Interviewer: The target is the bacterial small ribosomal subunit protein bS20: MAHHKSAIKRIRTEQKARSRNRYYKRRVKEAIKSVLSSQNKEEALENFKRTVSLLDKLVNKRIFHRNKAANRKAKLARYINSLEQ

The starting nanobody is: QLQLVESGGGLVQAGGSLRLSCTASGRYYAIGWFRQGPGKEREFVASIDVLFDFTYYADSVKGRFTISRDNAKNTLYLQMNSLKSEDTAVYYCAKLTEMRVIWAFQGGEGIDVWGKGTRVTVSS

Here is the predicted structure of the unmutated complex.
């Protein structure tokens, strides 16, 4: 028979993980939007550096998949390279 | 204009639904819908960026309207549910062809191609 305290701990751990994942997904979306909202290439590059740093941090923490992060970076880099000076 | 063809407008009862279509050819970086009601300025309704497929909605339509596109048919859709009399307007399809101004779409800035519009009338 499983212990009552063990079941409560598992539920709380799952709720924390879901909340953490929603928070970081929002942060990633907002970071990407900041690059897309940049008025010029210099501003876009600055926001891109911060977005890359966030994505790398989340990959290192196992919160964000490496391949998904690489895809995001590649799309943003192509966007920045297409911007006029 | 020549690259955007709207359809699907008409008369509908309040609470009803209508789906607008916009056939879009050529390259774009954002595409969406604006509307102009009687005596009002043109206002943003909804849009999609094509880089990340983020969707954007005006607060007045959020939860009632859904924007989507079918890339195989080069068609943008606006599913309008729970229509209200204040949704009465001419609806315009619009696209952004210059990448450096994706953020300005919601404000109508940088938009260089507009459709001719399709009229939606919501009766009480």
């Amino acid at each position: 028979m499983a212990h009552h305290k063990s079941a409560i701990k598992r539920i709380r751990t799952e709720q924390k993980a879901r909340s953490r994942n929603r928070y970081y997904k929002r942060r990633v979306k907002e970071a990407i939007k900041s690059v897309l909202s940049s008025q010029n290439k210099e501003e876009a590059l600055e926001n891109f550096k911060r977005t890359v740093s966030l994505l790398d941090k989340l990959v290192n923490k196992r919160i964000f998949h490496r391949n998904k992060a690489a895809n995001r970076k590649a799309k943003l880099a192509r966007y920045i390279n297409s911007l006029e000076q | 204009q020549l690259q955007l063809v709207e359809s699907g407008g008409g008369l509908v009862q309040a609470g009803g639904s209508l789906r607008l279509s916009c056939t879009a050819s050529g390259r774009y970086y954002a595409i969406g819908w604006f509307r102009q009601g009687p005596g009002k300025e043109r206002e943003f309704v909804a849009s999609i960026d094509v880089l990340f497929d983020f969707t954007y909605y005006a607060d007045s339509v959020k939860g009632r309207f859904t924007i989507s596109r079918d890339n195989a048919k080069n068609t943008l859709y606006l599913q309008m549910n729970s229509l209200k009399s204040e949704d009465t307007a001419v609806y315009y399809c619009a696209k952004l062809t210059e990448m450096r101004v994706i953020w300005a779409f919601q404000g109508g800035e940088g938009i260089d191609v507009w459709g001719k519009g399709t009229r939606v009338t919501v009766s009480s």

How does it sit on the target?

Designer: It lies against two helical stretches. Numbering each chain sequentially, without an antibody scheme, the binder's CDR2 loop sets F52 among target I32, L36, R72, K75 and L76, and F54 against target K29, I32 and K33. From CDR3, M99 and I102 meet target Y79, while W103 reaches target S37 and Q39. All structures and shifts in binding here are predictions, not measurements. Each round alters the template, the best design so far.

Interviewer: What comes of F52→V/Y56→F?

Designer: It ranks worse, and no reliable pose emerges. Valine may be too short to fill the space F52 occupies between the helices. Binder Y56, which rests on target K33, also loses its hydroxyl, so either change could be responsible.

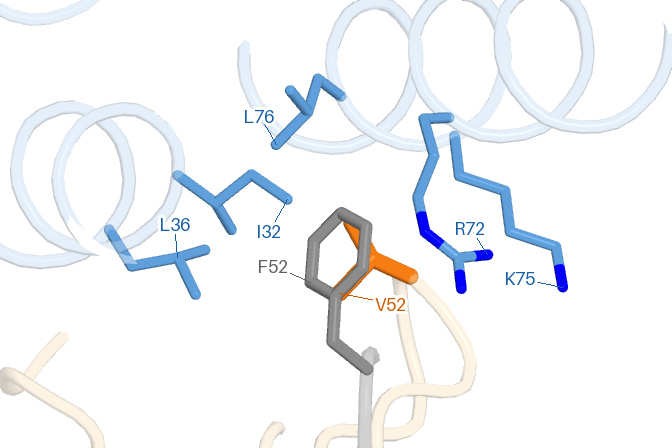
F52→V near target I32, L36, R72, K75 and L76, with the old side chain gray, the new one orange and target residues blue. Dashes in these pictures mark polar contacts in a single prediction; the text counts only contacts that most of the models share.

Interviewer: And F52→R/W103→P?

Designer: This also ranks worse, with the binder's placement uncertain. Arginine plausibly suits neither the hydrophobic patch around binder F52 nor the positive target R72 and K75. Proline, meanwhile, removes the ring that meets target S37 and Q39.

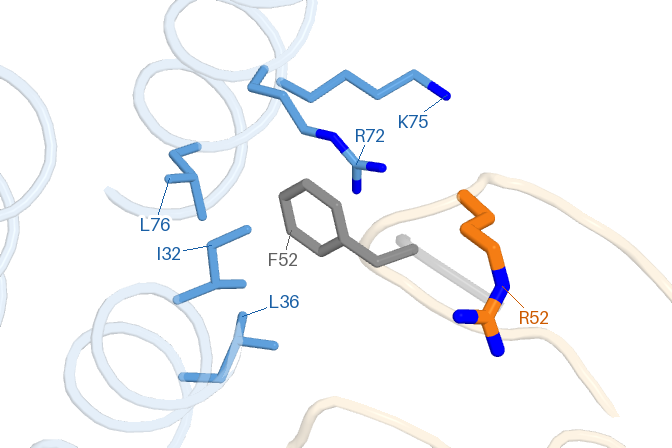
F52→R with target I32, L36, R72, K75 and L76.

Interviewer: What about A104→R, in CDR3?

Designer: That ranks better and becomes the template. Neither alanine nor arginine keeps a lasting contact with the target, so the contacts don't explain the gain.

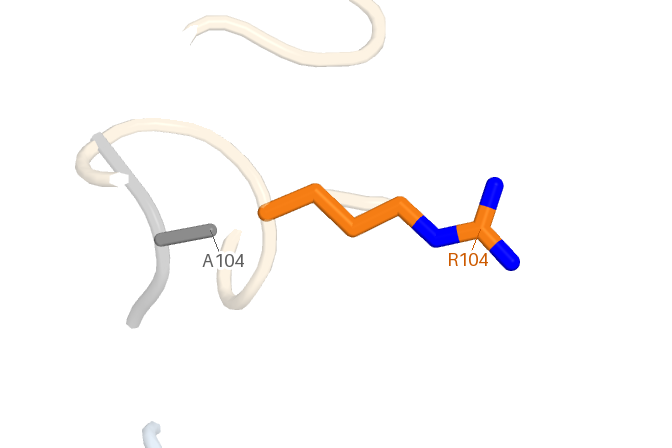
A104→R, with no target residue close enough to draw.

Interviewer: How does Y29→H/F52→L fare?

Designer: It ranks far worse, without a dependable pose. Binder Y29, in CDR1, only grazes target R78 in the template, whereas F52 is well surrounded. Leucine may be a poor substitute for that flat ring, though no round changes F52 alone.

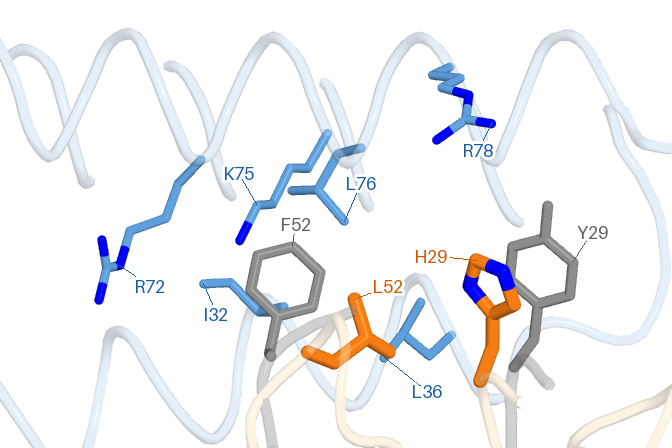
Y29→H/F52→L laid onto the template's pose, with target I32, L36, R72, K75, L76 and R78.

Interviewer: What does M99→P do?

Designer: The design ranks worse. Methionine lies against target R78 and Y79, while proline meets only target S82. Losing a long, flexible, nonpolar side chain over the tyrosine is a likely cost.

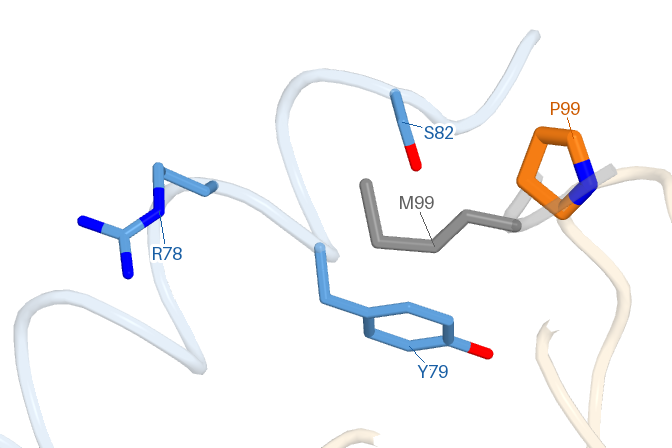
M99→P with target R78, Y79 and S82.

Interviewer: And M99→Q?

Designer: Glutamine ranks worse too. It has similar length but merely brushes target Y79, S82 and L83. Its polar amide probably fits this surface less well than methionine's thioether.

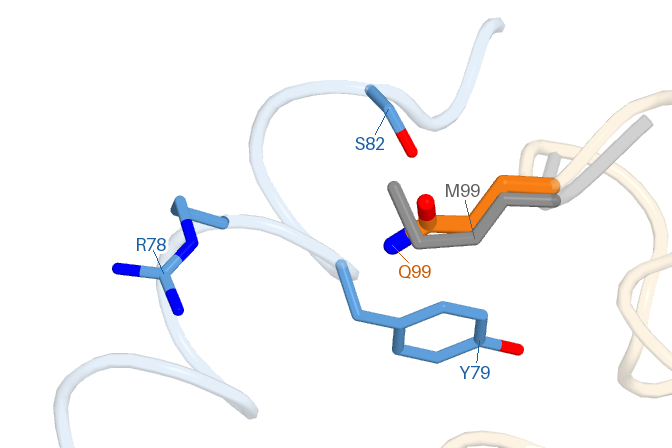
M99→Q beside target R78, Y79 and S82.

Interviewer: What happens with F54→L/M99→F?

Designer: The pair ranks worse. Leucine still meets target K29, I32 and K33, and phenylalanine keeps target R78 and Y79 while adding S82. The contacts offer no clear cause, since the same neighbours need not mean the same fit.

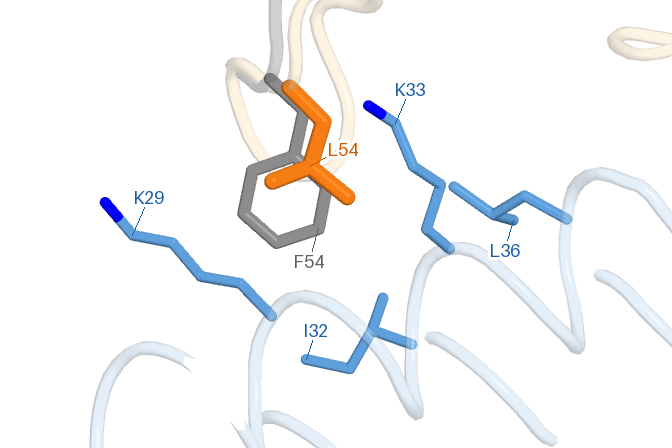
F54→L with target K29, I32, K33 and L36.

Interviewer: How about V50→S/V101→Y?

Designer: It ranks better, so both changes join R104 in the template. Neither position holds a steady contact with the target, before or after. An effect on loop shape is possible, but that is conjecture.

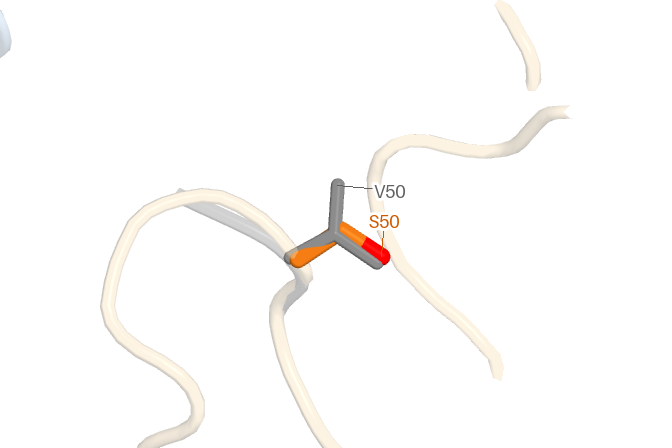
V50→S, with no target residue near enough to show.

Interviewer: Where does L51→E/T55→E land?

Designer: It ranks far worse. Position 51 keeps its backbone hydrogen bond to target K75, but the one from binder T55 to target K33 gives way to a glancing touch. Glutamates look like natural partners for these lysines, yet neither forms a salt bridge, and partly burying their charges may be costly.

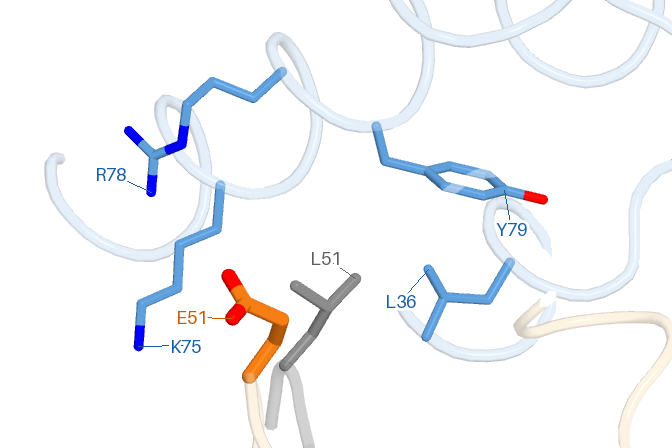
L51→E with target L36, K75, R78 and Y79.

Interviewer: And T55→H/M99→Y?

Designer: That round ranks far worse and yields no trustworthy pose. In the template, T55 bonds to target K33 and M99 covers target R78, Y79 and S82. Bulky rings might disturb either spot.

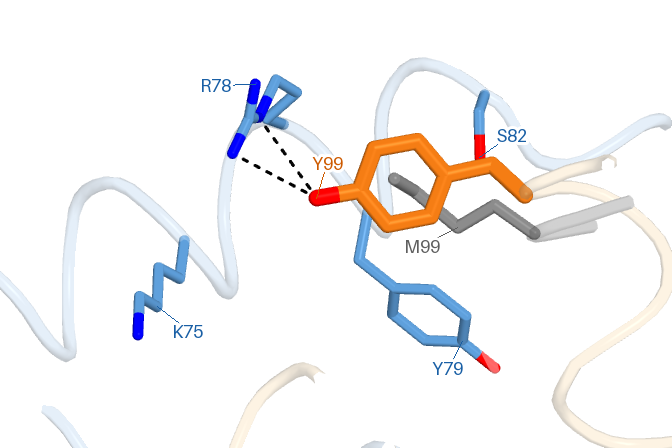
M99→Y with target K75, R78, Y79 and S82.

Interviewer: What about F54→M/R100→K?

Designer: Together they rank far worse. Methionine keeps the neighbours of F54. R100 touches target S82 and hydrogen-bonds to the backbone of target Q85; lysine retains S82 but trades that bond for a salt bridge with target E84. Binder L51 also gains contact with target Y79. Losing the aromatic ring or the arginine's bond may outweigh these additions.

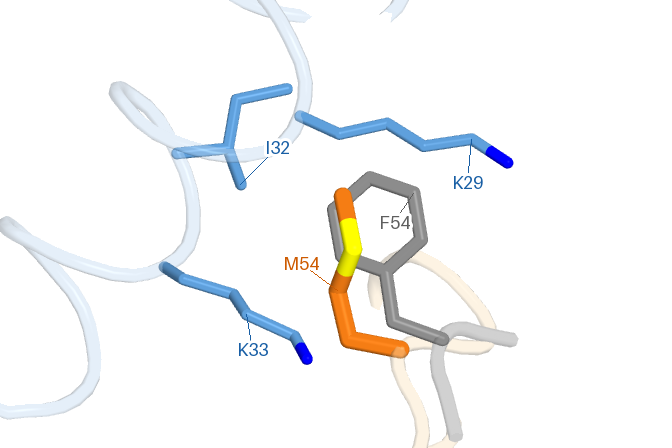
F54→M with target K29, I32 and K33.

Interviewer: How does T55→R/I102→R compare?

Designer: It ranks far worse than the template. Position 55 loses its bond to target K33, and position 102 leaves target Y79. Although binder L51 picks up Y79, binder M99, R100 and W103 lose contact with target R78, S82 and S37, respectively. Extra positive charge this near a basic surface may unsettle CDR3.

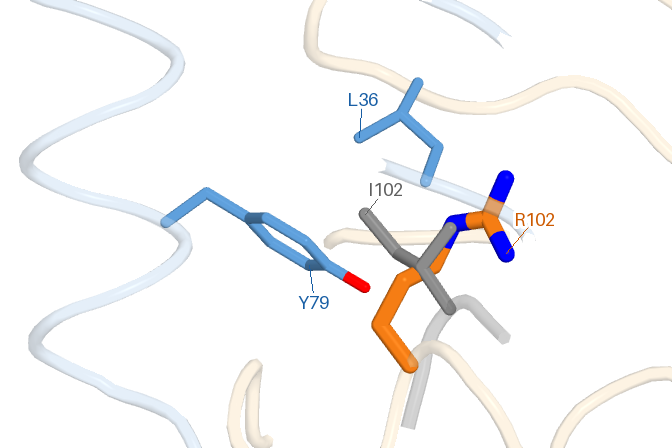
I102→R with target L36 and Y79.

Interviewer: What does M99→W give?

Designer: A design that ranks far worse. Tryptophan meets the same target R78, Y79 and S82, and binder L51 gains Y79, so lost contacts don't explain it. With just one change, the result suggests that a large rigid ring fits poorly where methionine can bend.

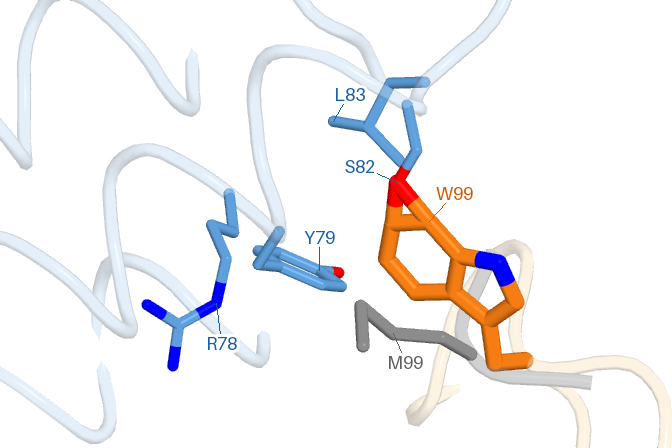
M99→W with target R78, Y79, S82 and L83.

Interviewer: And I102→L?

Designer: It ranks about the same, and the template keeps I102. Both isomers rest on target Y79, which seems to accept either branching pattern.

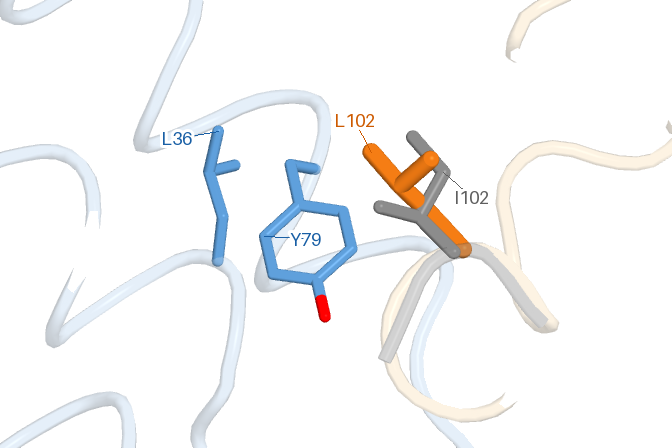
I102→L beside target L36 and Y79.

Interviewer: What follows from F54→N/W103→R?

Designer: The variant ranks far worse. Asparagine keeps only target K33, giving up K29 and I32. Arginine leaves target S37, though it touches Q39 and hydrogen-bonds to its backbone. Shedding two broad aromatic surfaces probably costs more than that bond returns.

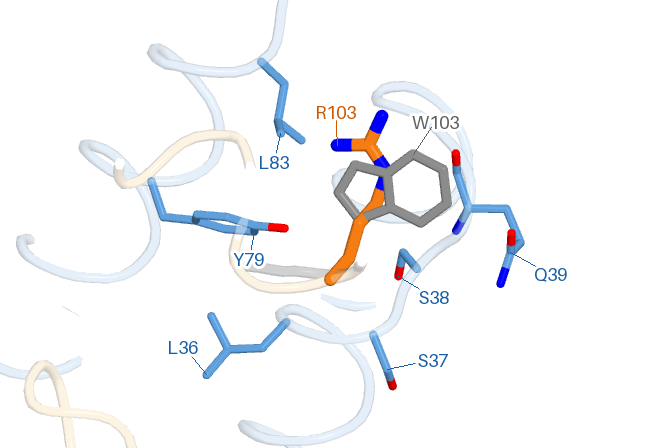
W103→R with target L36, S37, S38, Q39, Y79 and L83.

Interviewer: How about D49→Y/M99→H?

Designer: This ranks far worse. Binder D49 only skims target L36, and tyrosine finds no steady partner. Histidine keeps target Y79 and S82 but loses R78. Elsewhere, binder Y29 and L51 gain target Y79, target L36 passes from binder F52 to F54, and the backbone bonds to target K33 and K75 vanish. That suggests CDR2 shifts in its seat.

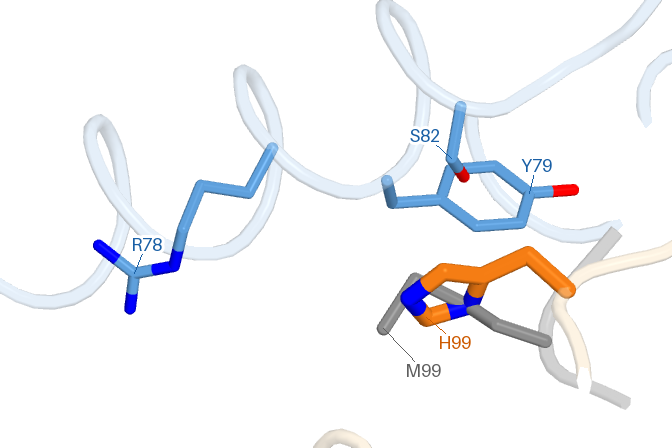
M99→H with target R78, Y79 and S82.

Interviewer: And F54→I/W103→I?

Designer: The two isoleucines rank far worse. I54 retains target K29, I32 and K33, while I103 keeps target S37 and swaps Q39 for S38. Binder T55 loses its bond to K33. This round alone cannot separate the two changes.

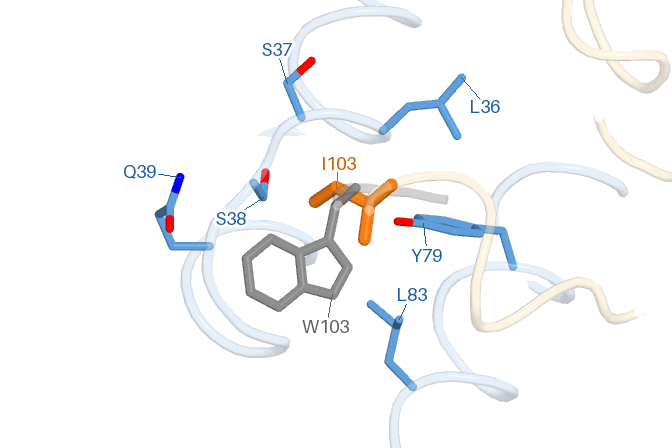
W103→I with target L36, S37, S38, Q39, Y79 and L83.

Interviewer: What does F54→T/G107→Y do?

Designer: It ranks worse. Threonine reaches target K33 but no longer K29 or I32, and the tyrosine, replacing a glycine with no lasting contact, only brushes target Q39. A small polar residue at 54 may leave too much of the helix uncovered.

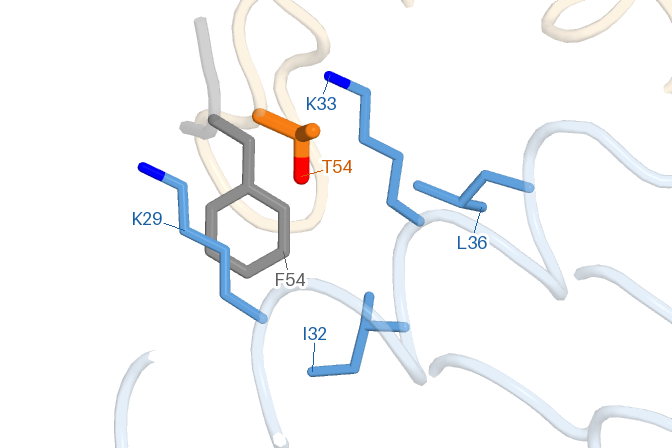
F54→T with target K29, I32, K33 and L36.

Interviewer: How does L96→A/W103→I fare?

Designer: It ranks better and becomes the template. Position 96 has no steady target contact either way. I103 keeps target S37 and exchanges Q39 for L36, a natural hydrophobic partner. Binder Y29 gains a hydrogen bond to target R78 and binder L51 settles against target K75, although binder T55 loses its bond to target K33.

W103→I and that lost bond also occur in the far worse round with F54→I, which casts suspicion on F54→I there. Still, neither change here is tested alone, so the gain belongs to the pair.

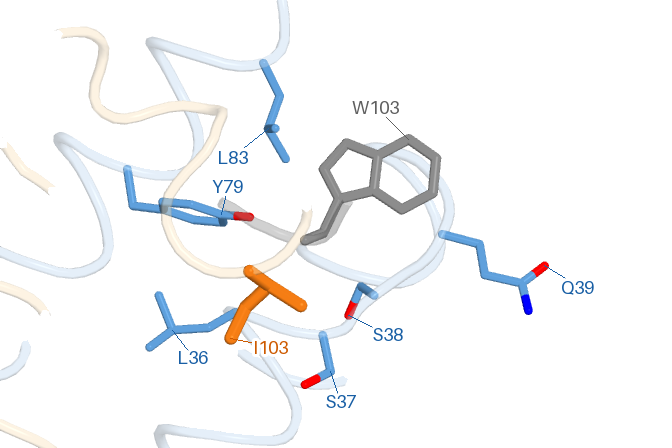
W103→I beside target L36, S37, S38, Q39, Y79 and L83.

Interviewer: Which design is best overall?

Designer: The one carrying V50→S/L96→A/V101→Y/W103→I/A104→R. It ranks far better than the start, and its interface is predicted with confidence. Its sequence is: QLQLVESGGGLVQAGGSLRLSCTASGRYYAIGWFRQGPGKEREFVASIDSLFDFTYYADSVKGRFTISRDNAKNTLYLQMNSLKSEDTAVYYCAKATEMRYIIRFQGGEGIDVWGKGTRVTVSS

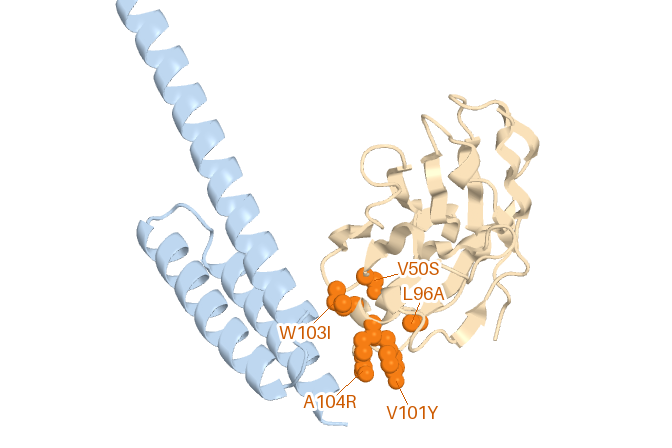
The whole final complex, with the target pale blue, the binder pale orange and side chains that differ from the start as orange spheres.

Interviewer: So what does this target want from a binder?

Designer: The predictions favor phenylalanine at binder 52, among target I32, L36, R72, K75 and L76, and at 54, against target K29, I32 and K33, though the evidence for both comes from paired changes. Single changes support flexible, nonpolar methionine at 99, over target R78, Y79 and S82. Around these anchors, the best design has hydrogen bonds from the binder's L51 backbone to target K75 and from its Y29 to target R78, with its Y56 against target K33.

Isoleucine or leucine suits binder 102, and isoleucine suits 103 alongside A96. Binder R104 and the S50 and Y101 pair are favored despite lacking steady contacts. The predictions argue against replacing either phenylalanine, against proline, glutamine or rings at 99, and, less certainly, against charges at 51, 55 and 102.